The target is a flagellar basal-body/hook protein C-terminal domain-containing protein from Emcibacteraceae.

Target sequence: MNNAINTSLSGLLASTSKLNVAASNIVNSRNTSTPKGTFAANPSAAALVNKAYTPLKHEQSSNKYGGVMSYNIPVNPASLTAYAPDDPVANEDGYVAIPNVNEFVEVGEMIKATNAYKANAQVLSTLAEIEEDFLDQFKD

Starting binder sequence: MSLKEILKLTKANAKRLAKRMQEVIETYKKWKEESKKSPKVEYNEKQEEAYQKLVKAREEMKKTYLKI

Backbone model:
């Protein structure tokens, strides 16, 4: 009984972390920056060089008690180069860095995380009901 | 705190957080709908409004998560 509860609790936490990572990647997916190792052609954009977004990848593994452990690792490469000479942060060659985010994948991850969260919450609700019914049968 | 009380709090918090998670997904979908429209100046304002709603929904989800 306690292992099933701990498994569901760890699944709730992992699902929350997964959604937070996917949502962060999506919100920042269109933040352009000056490519690393180059200089912005527009001097007023120079302060943005160190504000490039680094996407995260949510990873999960099973622990020895049947639950999950999760952690977030940086995506490599963190950004891709694109030609956008009219972008204020473009370098002298006309290139920008954009975050290495696949929005289609991230939307899928958000949907999966939400569904996993709901499933684990239902399991916890069911376990609470079963635990209460079991204890009531041993009263008296 | 008893196990029953812990599970009740977890169930209530799970419902609240699931609602916030769904709101992030819905605001993202609205932002993408507005992003598909022509990027004229008039439509840029609607796209920016939808983007700010997505940012707010994600921040509210994060606040809800941290309270749990």
């Amino acid at each position: 009984m306690n292992n099933a509860i701990n498994t569901s609790l760890s699944g709730l936490l992992a699902s929350t972390s997964k959604l937070n990572v996917a949502a962060s990647n999506i919100v920042n997916s269109r933040n352009t920056s000056t490519p690393k190792g180059t200089f912005a052609a527009n001097p007023s954009a120079a302060a943005l060089v160190n504000k490039a977004y680094t996407p995260l990848k949510h990873e999960q593994s099973s622990n020895k008690y049947g639950g999950v452990m999760s952690y977030n690792i940086p995506v490599n490469p963190a950004s891709l180069t694109a030609y956008a000479p009219d972008d204020p942060v473009a370098n002298e060659d006309g290139y920008v860095a954009i975050p290495n985010v696949n929005e289609f994948v991230e939307v899928g991850e958000m949907i999966k995380a939400t569904n996993a969260y709901k499933a684990n919450a239902q399991v916890l609700s069911t376990l609470a009901e079963i635990e209460e019914d079991f204890l009531d049968q041993f009263k008296d | 705190m008893s196990l029953k009380e812990i599970l009740k709090l977890t169930k209530a918090n799970a419902k609240r957080l699931a609602k916030r998670m769904q709101e992030v997904i819905e605001t993202y979908k609205k932002w993408k709908e507005e992003s598909k429209k022509s990027p004229k100046v008039e439509y840029n304002e609607k796209q920016e409004e939808a983007y700010q709603k997505l940012v707010k929904a994600r921040e509210e989800m994060k606040k809800t998560y941290l309270k749990i």

The structures and binding effects described here are computed predictions, not measurements.

## Variant 1: A18M

A18 lies in the binder's first helix and has no assignable contacts, since the starting design lacks a reliable pose. With A18M, the design ranks about the same. The methionine rests against target T114 and K118, apparently to little benefit, and is not kept.

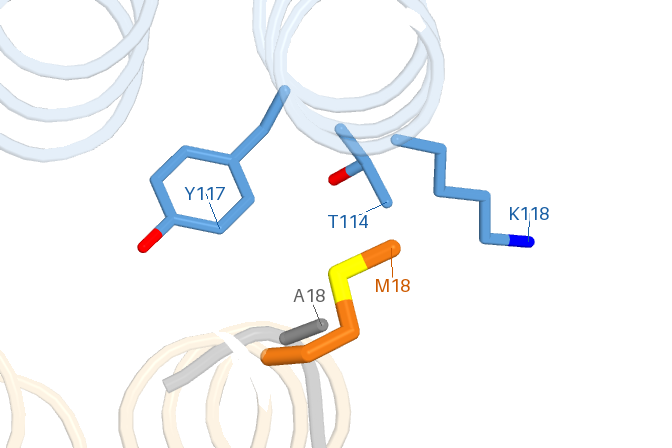
A18M with target T114, Y117 and K118; close-ups show the old side chain in gray, the new in orange and target residues in blue. Throughout, dashed lines are the polar contacts of just the one model drawn; the text counts only contacts that most of the models share.

## Variant 2: Q47K

Q47K changes the binder's second helix, where the glutamine's partners are likewise unknown. The variant ranks better and becomes the best design so far. K47 makes no persistent contact with the target, so the contacts do not explain the gain.

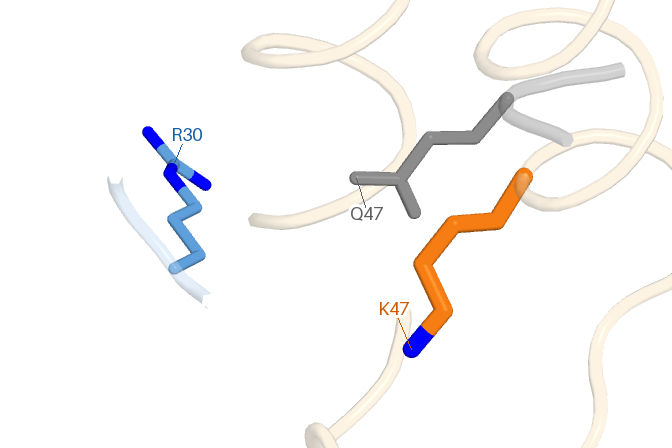
Q47K with target R30.

## Variant 3: K11W

K11W replaces a first-helix lysine that lies against target S125. The variant is a far poorer predicted binder, with no dependable pose, and is discarded. A rigid indole may not fit where a flexible lysine can bend away.

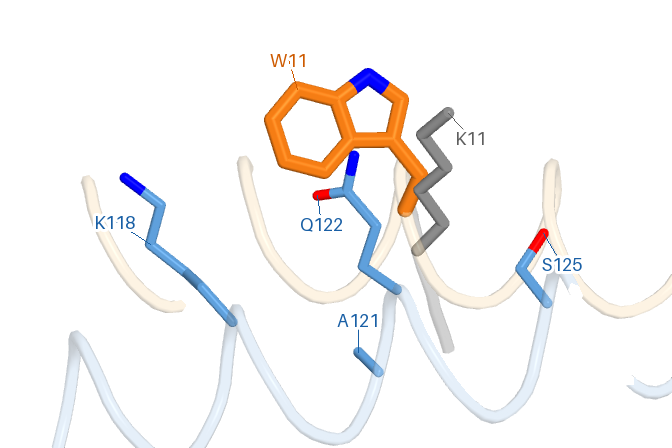
K11W overlaid on the earlier pose, with target K118, A121, Q122 and S125.

## Variant 4: A14W

Binder A14, a turn farther along, touches target Y117. A14W ranks far worse and is dropped. The pose becomes uncertain, suggesting that the helices approach too closely here to admit a large ring.

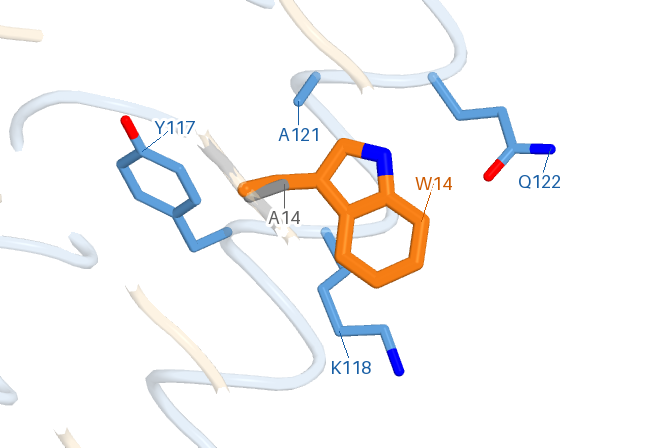
A14W overlaid on the earlier pose, with target Y117, K118, A121 and Q122.

## Variant 5: T10E

T10E puts a charge where the binder's threonine meets target A121. The modelled interaction gets much weaker, and T10 stays. No clear pose emerges, probably because a carboxylate is costly to bury against a nonpolar surface.

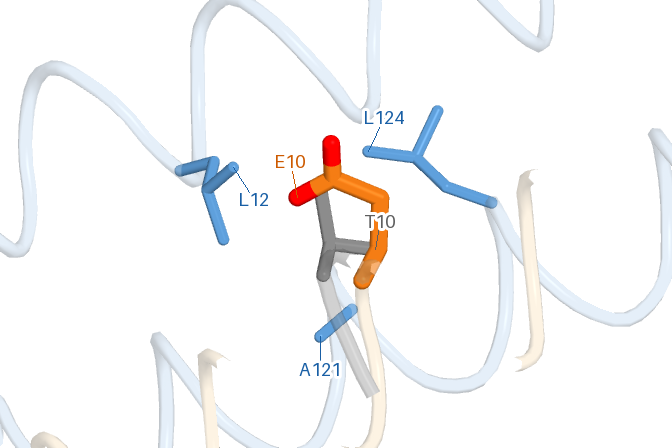
T10E overlaid on the earlier pose, with target L12, A121 and L124.

## Variant 6: K32L and M61W

K32L alters a first-helix residue that grazes target R30 and F104, while M61W enlarges a second-helix residue resting on target L19. The pair underperforms badly in silico, leaving the pose unresolved, and neither is kept. Crowding by tryptophan is plausible, but the two effects cannot be separated.

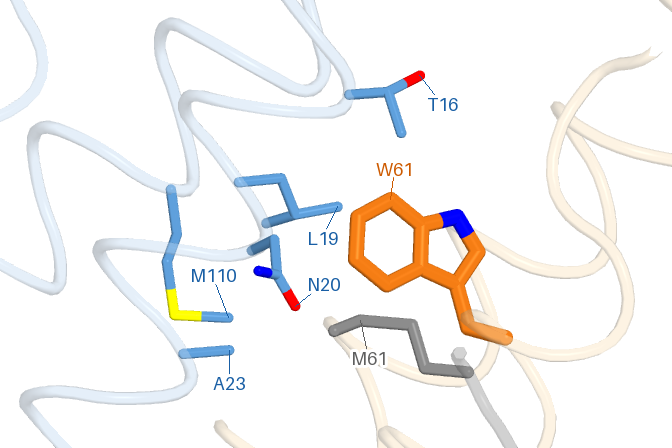
M61W with target T16, L19, N20, A23 and M110.

## Variant 7: L54F

L54, in the binder's second helix, contacts target V27. L54F ranks worse and is set aside. The ring reaches target I26 as well as V27, but the binder shifts. Its Q22 gains a hydrogen bond to target K118, while its L7, V24 and S35 lose target L124, M110 and R30, respectively. The added bulk seems to cost more elsewhere than it gains locally.

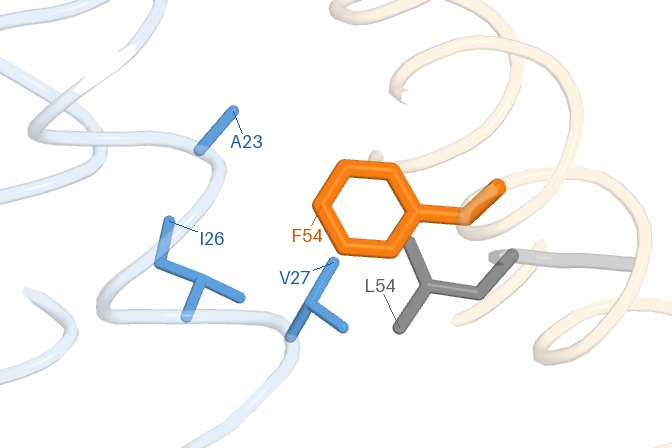
L54F with target A23, I26 and V27.

## Variant 8: A18G and R58D

A18G removes a methyl group that now touches target K118. R58D replaces a second-helix arginine that hydrogen-bonds to target N20 and lies across S24 and V27. The variant is a much poorer predicted binder with no reliable placement, and both substitutions are dropped. Glycine may loosen the helix, and aspartate lacks arginine's reach; either could be responsible.

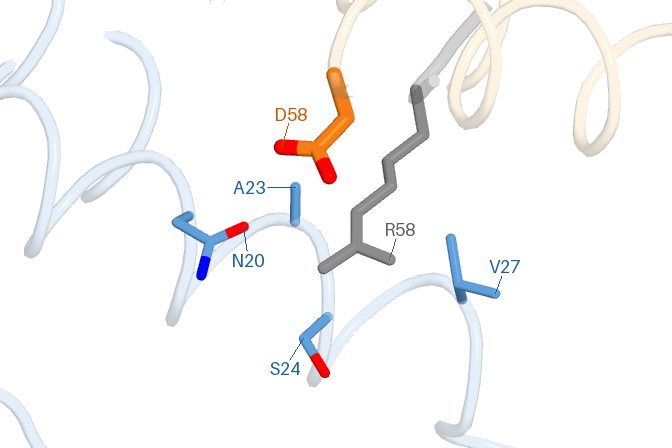
R58D overlaid on the earlier pose, with target N20, A23, S24 and V27.

## Variant 9: T10V

T10V exchanges a hydroxyl for a methyl group at the binder position facing target A121. The modelled interaction gets stronger, making this the best design so far. V10 touches both A121 and L12 of the target. Binder N13 gains a hydrogen bond to target Y117, and binder V41 meets target D86 and D87, although binder K11 leaves target S125. Taken with T10E, this suggests a site suited to a compact, nonpolar side chain.

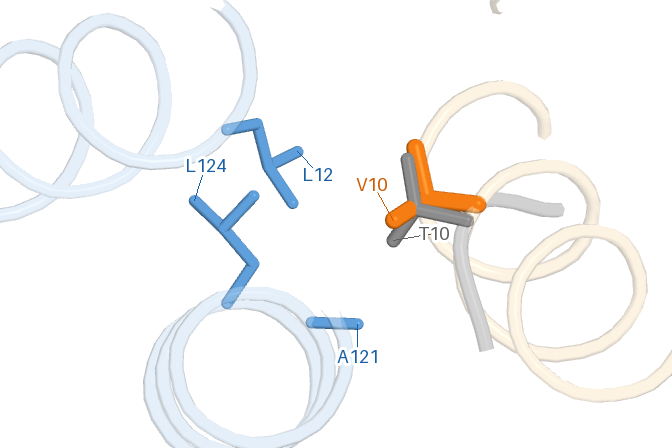
T10V with target L12, A121 and L124.

## Variant 10: L54W

L54W places a still larger ring at the binder leucine touching target V27. It ranks far worse, and leucine is retained. The binder no longer docks convincingly, consistent with a size limit that phenylalanine already strains.

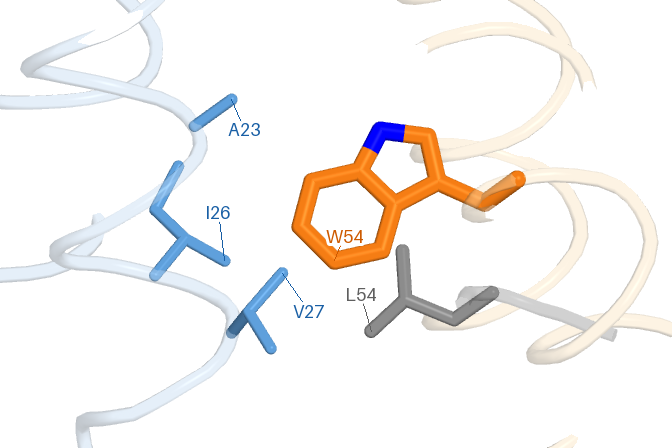
L54W with target A23, I26 and V27.

## Variant 11: R58F

In the best design so far, binder R58 lies along target S24 and V27. R58F underperforms by a wide margin in silico and is not kept. Its pose is uncertain; a wholly nonpolar ring may be a poor match for the polar groups nearby.

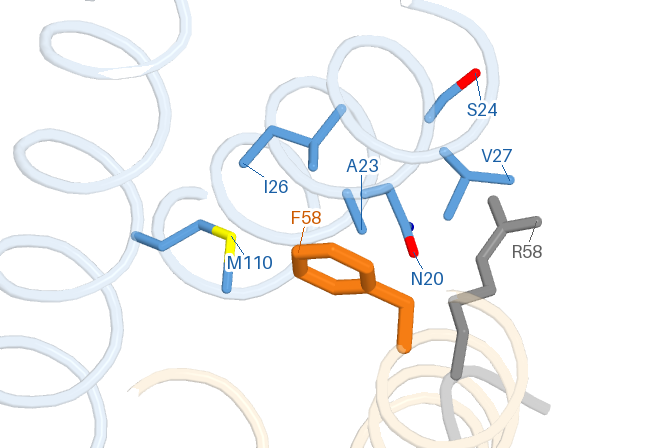
R58F with target N20, A23, S24, I26, V27 and M110.

## Variant 12: N13E

N13E replaces the first-helix asparagine hydrogen-bonded to target Y117. The modelled interaction gets far weaker, so N13 stays. E13 finds no lasting partner, and binder V10, A14 and L17 lose contacts while K11 and M21 gain some. The longer, charged side chain probably cannot reproduce the amide's bond, which unsettles its neighbors.

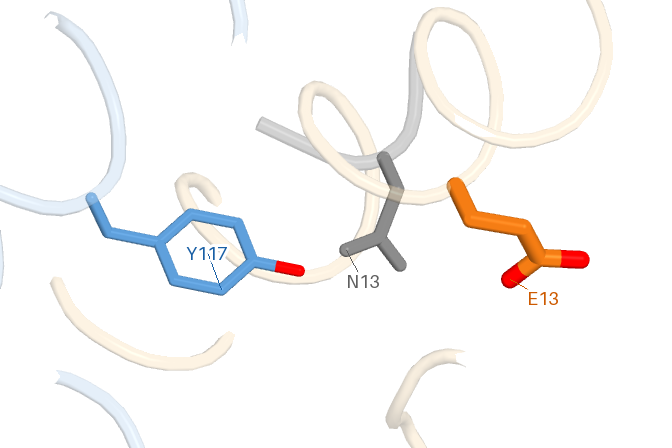
N13E with target Y117.

## Variant 13: R58Y

R58Y returns to the binder arginine resting on target S24 and V27. This variant outperforms the best design so far in silico and takes its place. Y58 covers target A23, S24 and V27 and hydrogen-bonds to N20, though binder V41 and M61 lose target D86 and M110, respectively. Tyrosine differs from phenylalanine only by a hydroxyl, so this site appears to favor a long side chain with a polar tip, which arginine also offers.

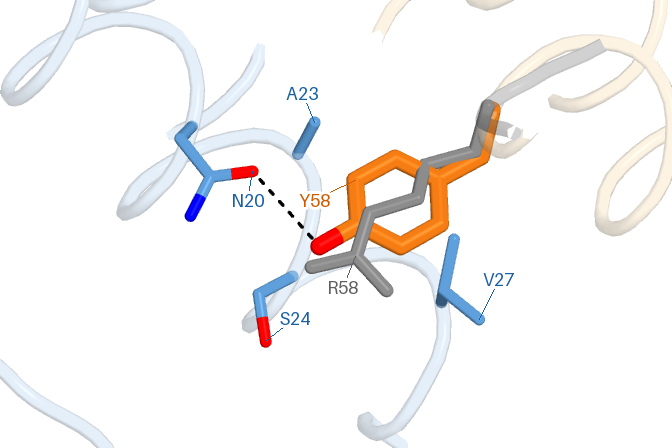
R58Y with target N20, A23, S24 and V27.

## Variant 14: S35D

S35, late in the binder's first helix, hydrogen-bonds to target R30. S35D is a poorer predicted binder and is not adopted. Despite its complementary charge, the aspartate does not hold on to R30, and binder Y51 loses target V27. The geometry of this pose may not permit a salt bridge.

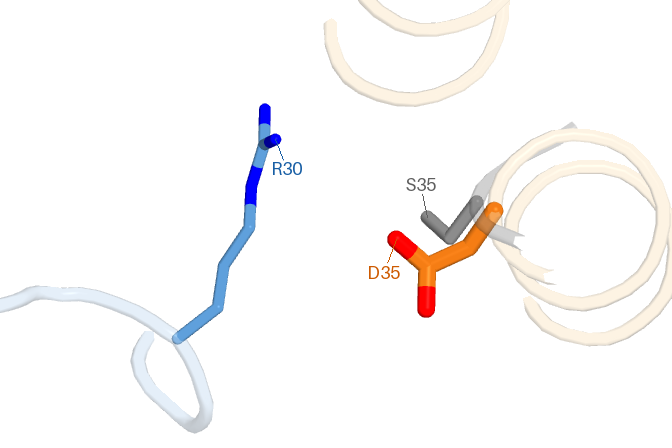
S35D with target R30.

## Variant 15: E42I

E42I changes a residue in the binder's connecting loop that has no regular contact with the target. The ranking is essentially unchanged, and the substitution is not carried forward. Isoleucine also finds no stable partner, which likely accounts for the indifference.

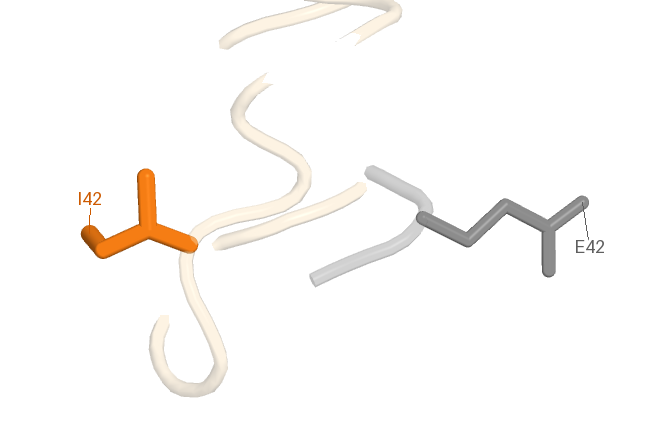
E42I, with the earlier binder overlaid on the new pose and no target residue near enough to draw.

## Variant 16: S35D and E42I

S35D and E42I are now combined, replacing the serine bonded to target R30 and the unengaged loop glutamate. The pair ranks better and becomes the best design so far. D35 forms a salt bridge with R30, while I42 still has no steady partner.

The pose also shifts. Binder L3 gains target I5 and L127, and V10 gains a backbone hydrogen bond to target Y117, while binder L7, V10 and M21 give up target A128, A121 and I111, respectively. Neither substitution helps alone. Removing the loop's charge may favor an arrangement in which D35 can reach R30, but the contacts do not establish this.

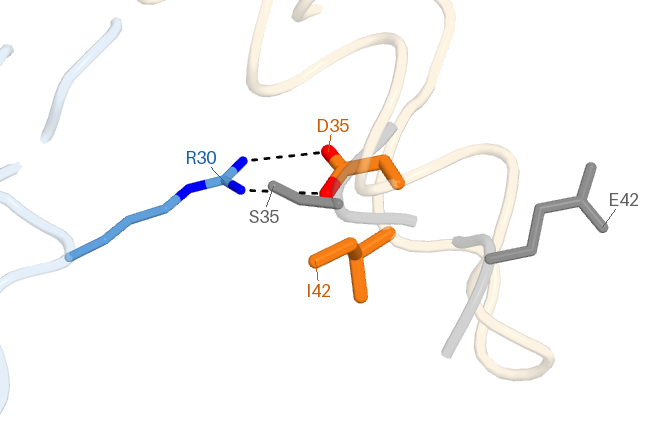
S35D and E42I with target R30.

## Variant 17: E60Q

E60Q neutralizes a second-helix glutamate that forms a salt bridge with target K118. The modelled interaction is about as strong as before, and E60 is retained. Q60 only brushes target T114 and N115, suggesting that the salt bridge contributes little overall.

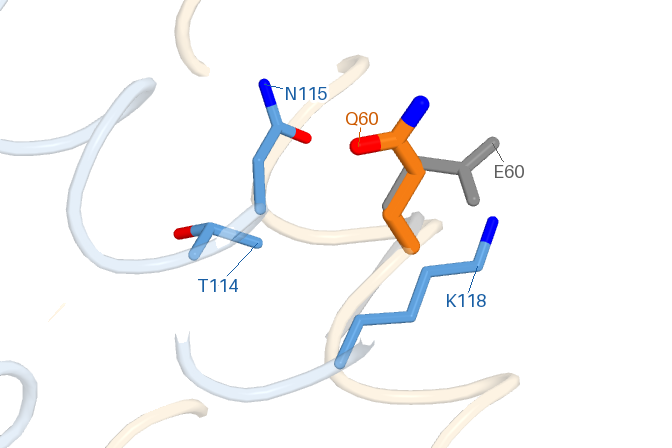
E60Q with target T114, N115 and K118.

## What the predictions favor

The best design overall is variant 16, carrying T10V, S35D, E42I, Q47K and R58Y. It ranks far better than the start and has a confidently predicted interface.

Final binder sequence: MSLKEILKLVKANAKRLAKRMQEVIETYKKWKEEDKKSPKVIYNEKKEEAYQKLVKAYEEMKKTYLKI

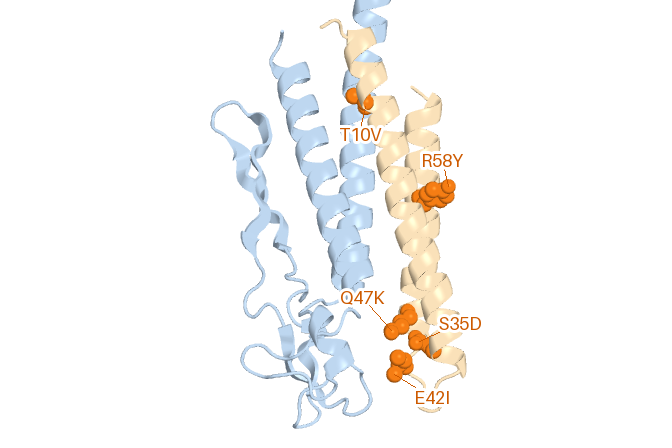
The final complex, with the target in pale blue, the binder in pale orange and the substituted side chains as orange spheres.

The predictions favor a largely nonpolar face laid along the target's helices. On the binder's first helix, L3 and L7 cover the region around target L124 and L127. V10, A14 and L17 gather around target Y117, and M21, V24 and W31 continue across target L19, M110, I26 and V27. Position 10 suits a compact hydrophobe, 13 a short amide that can hydrogen-bond to target Y117 and T16, and 14 a small side chain.

On the second helix, binder A50, L54, A57 and M61 follow the target from F104 to Y117. Tyrosine is the favored residue at binder position 58, although its contacts come from the earlier pose and do not persist in the final one.

Polar pairs complete the interface. Binder Y28 and K47 engage target E103, although K47 also sits near the like charge of R30. Binder D35 pairs with target R30, an advantage seen only alongside E42I, while the salt bridge from binder E60 to target K118 appears dispensable.

The predictions argue against tryptophan at binder positions 11 and 14, either tested aromatic ring at 54, glutamate at 10 or 13, and phenylalanine at 58.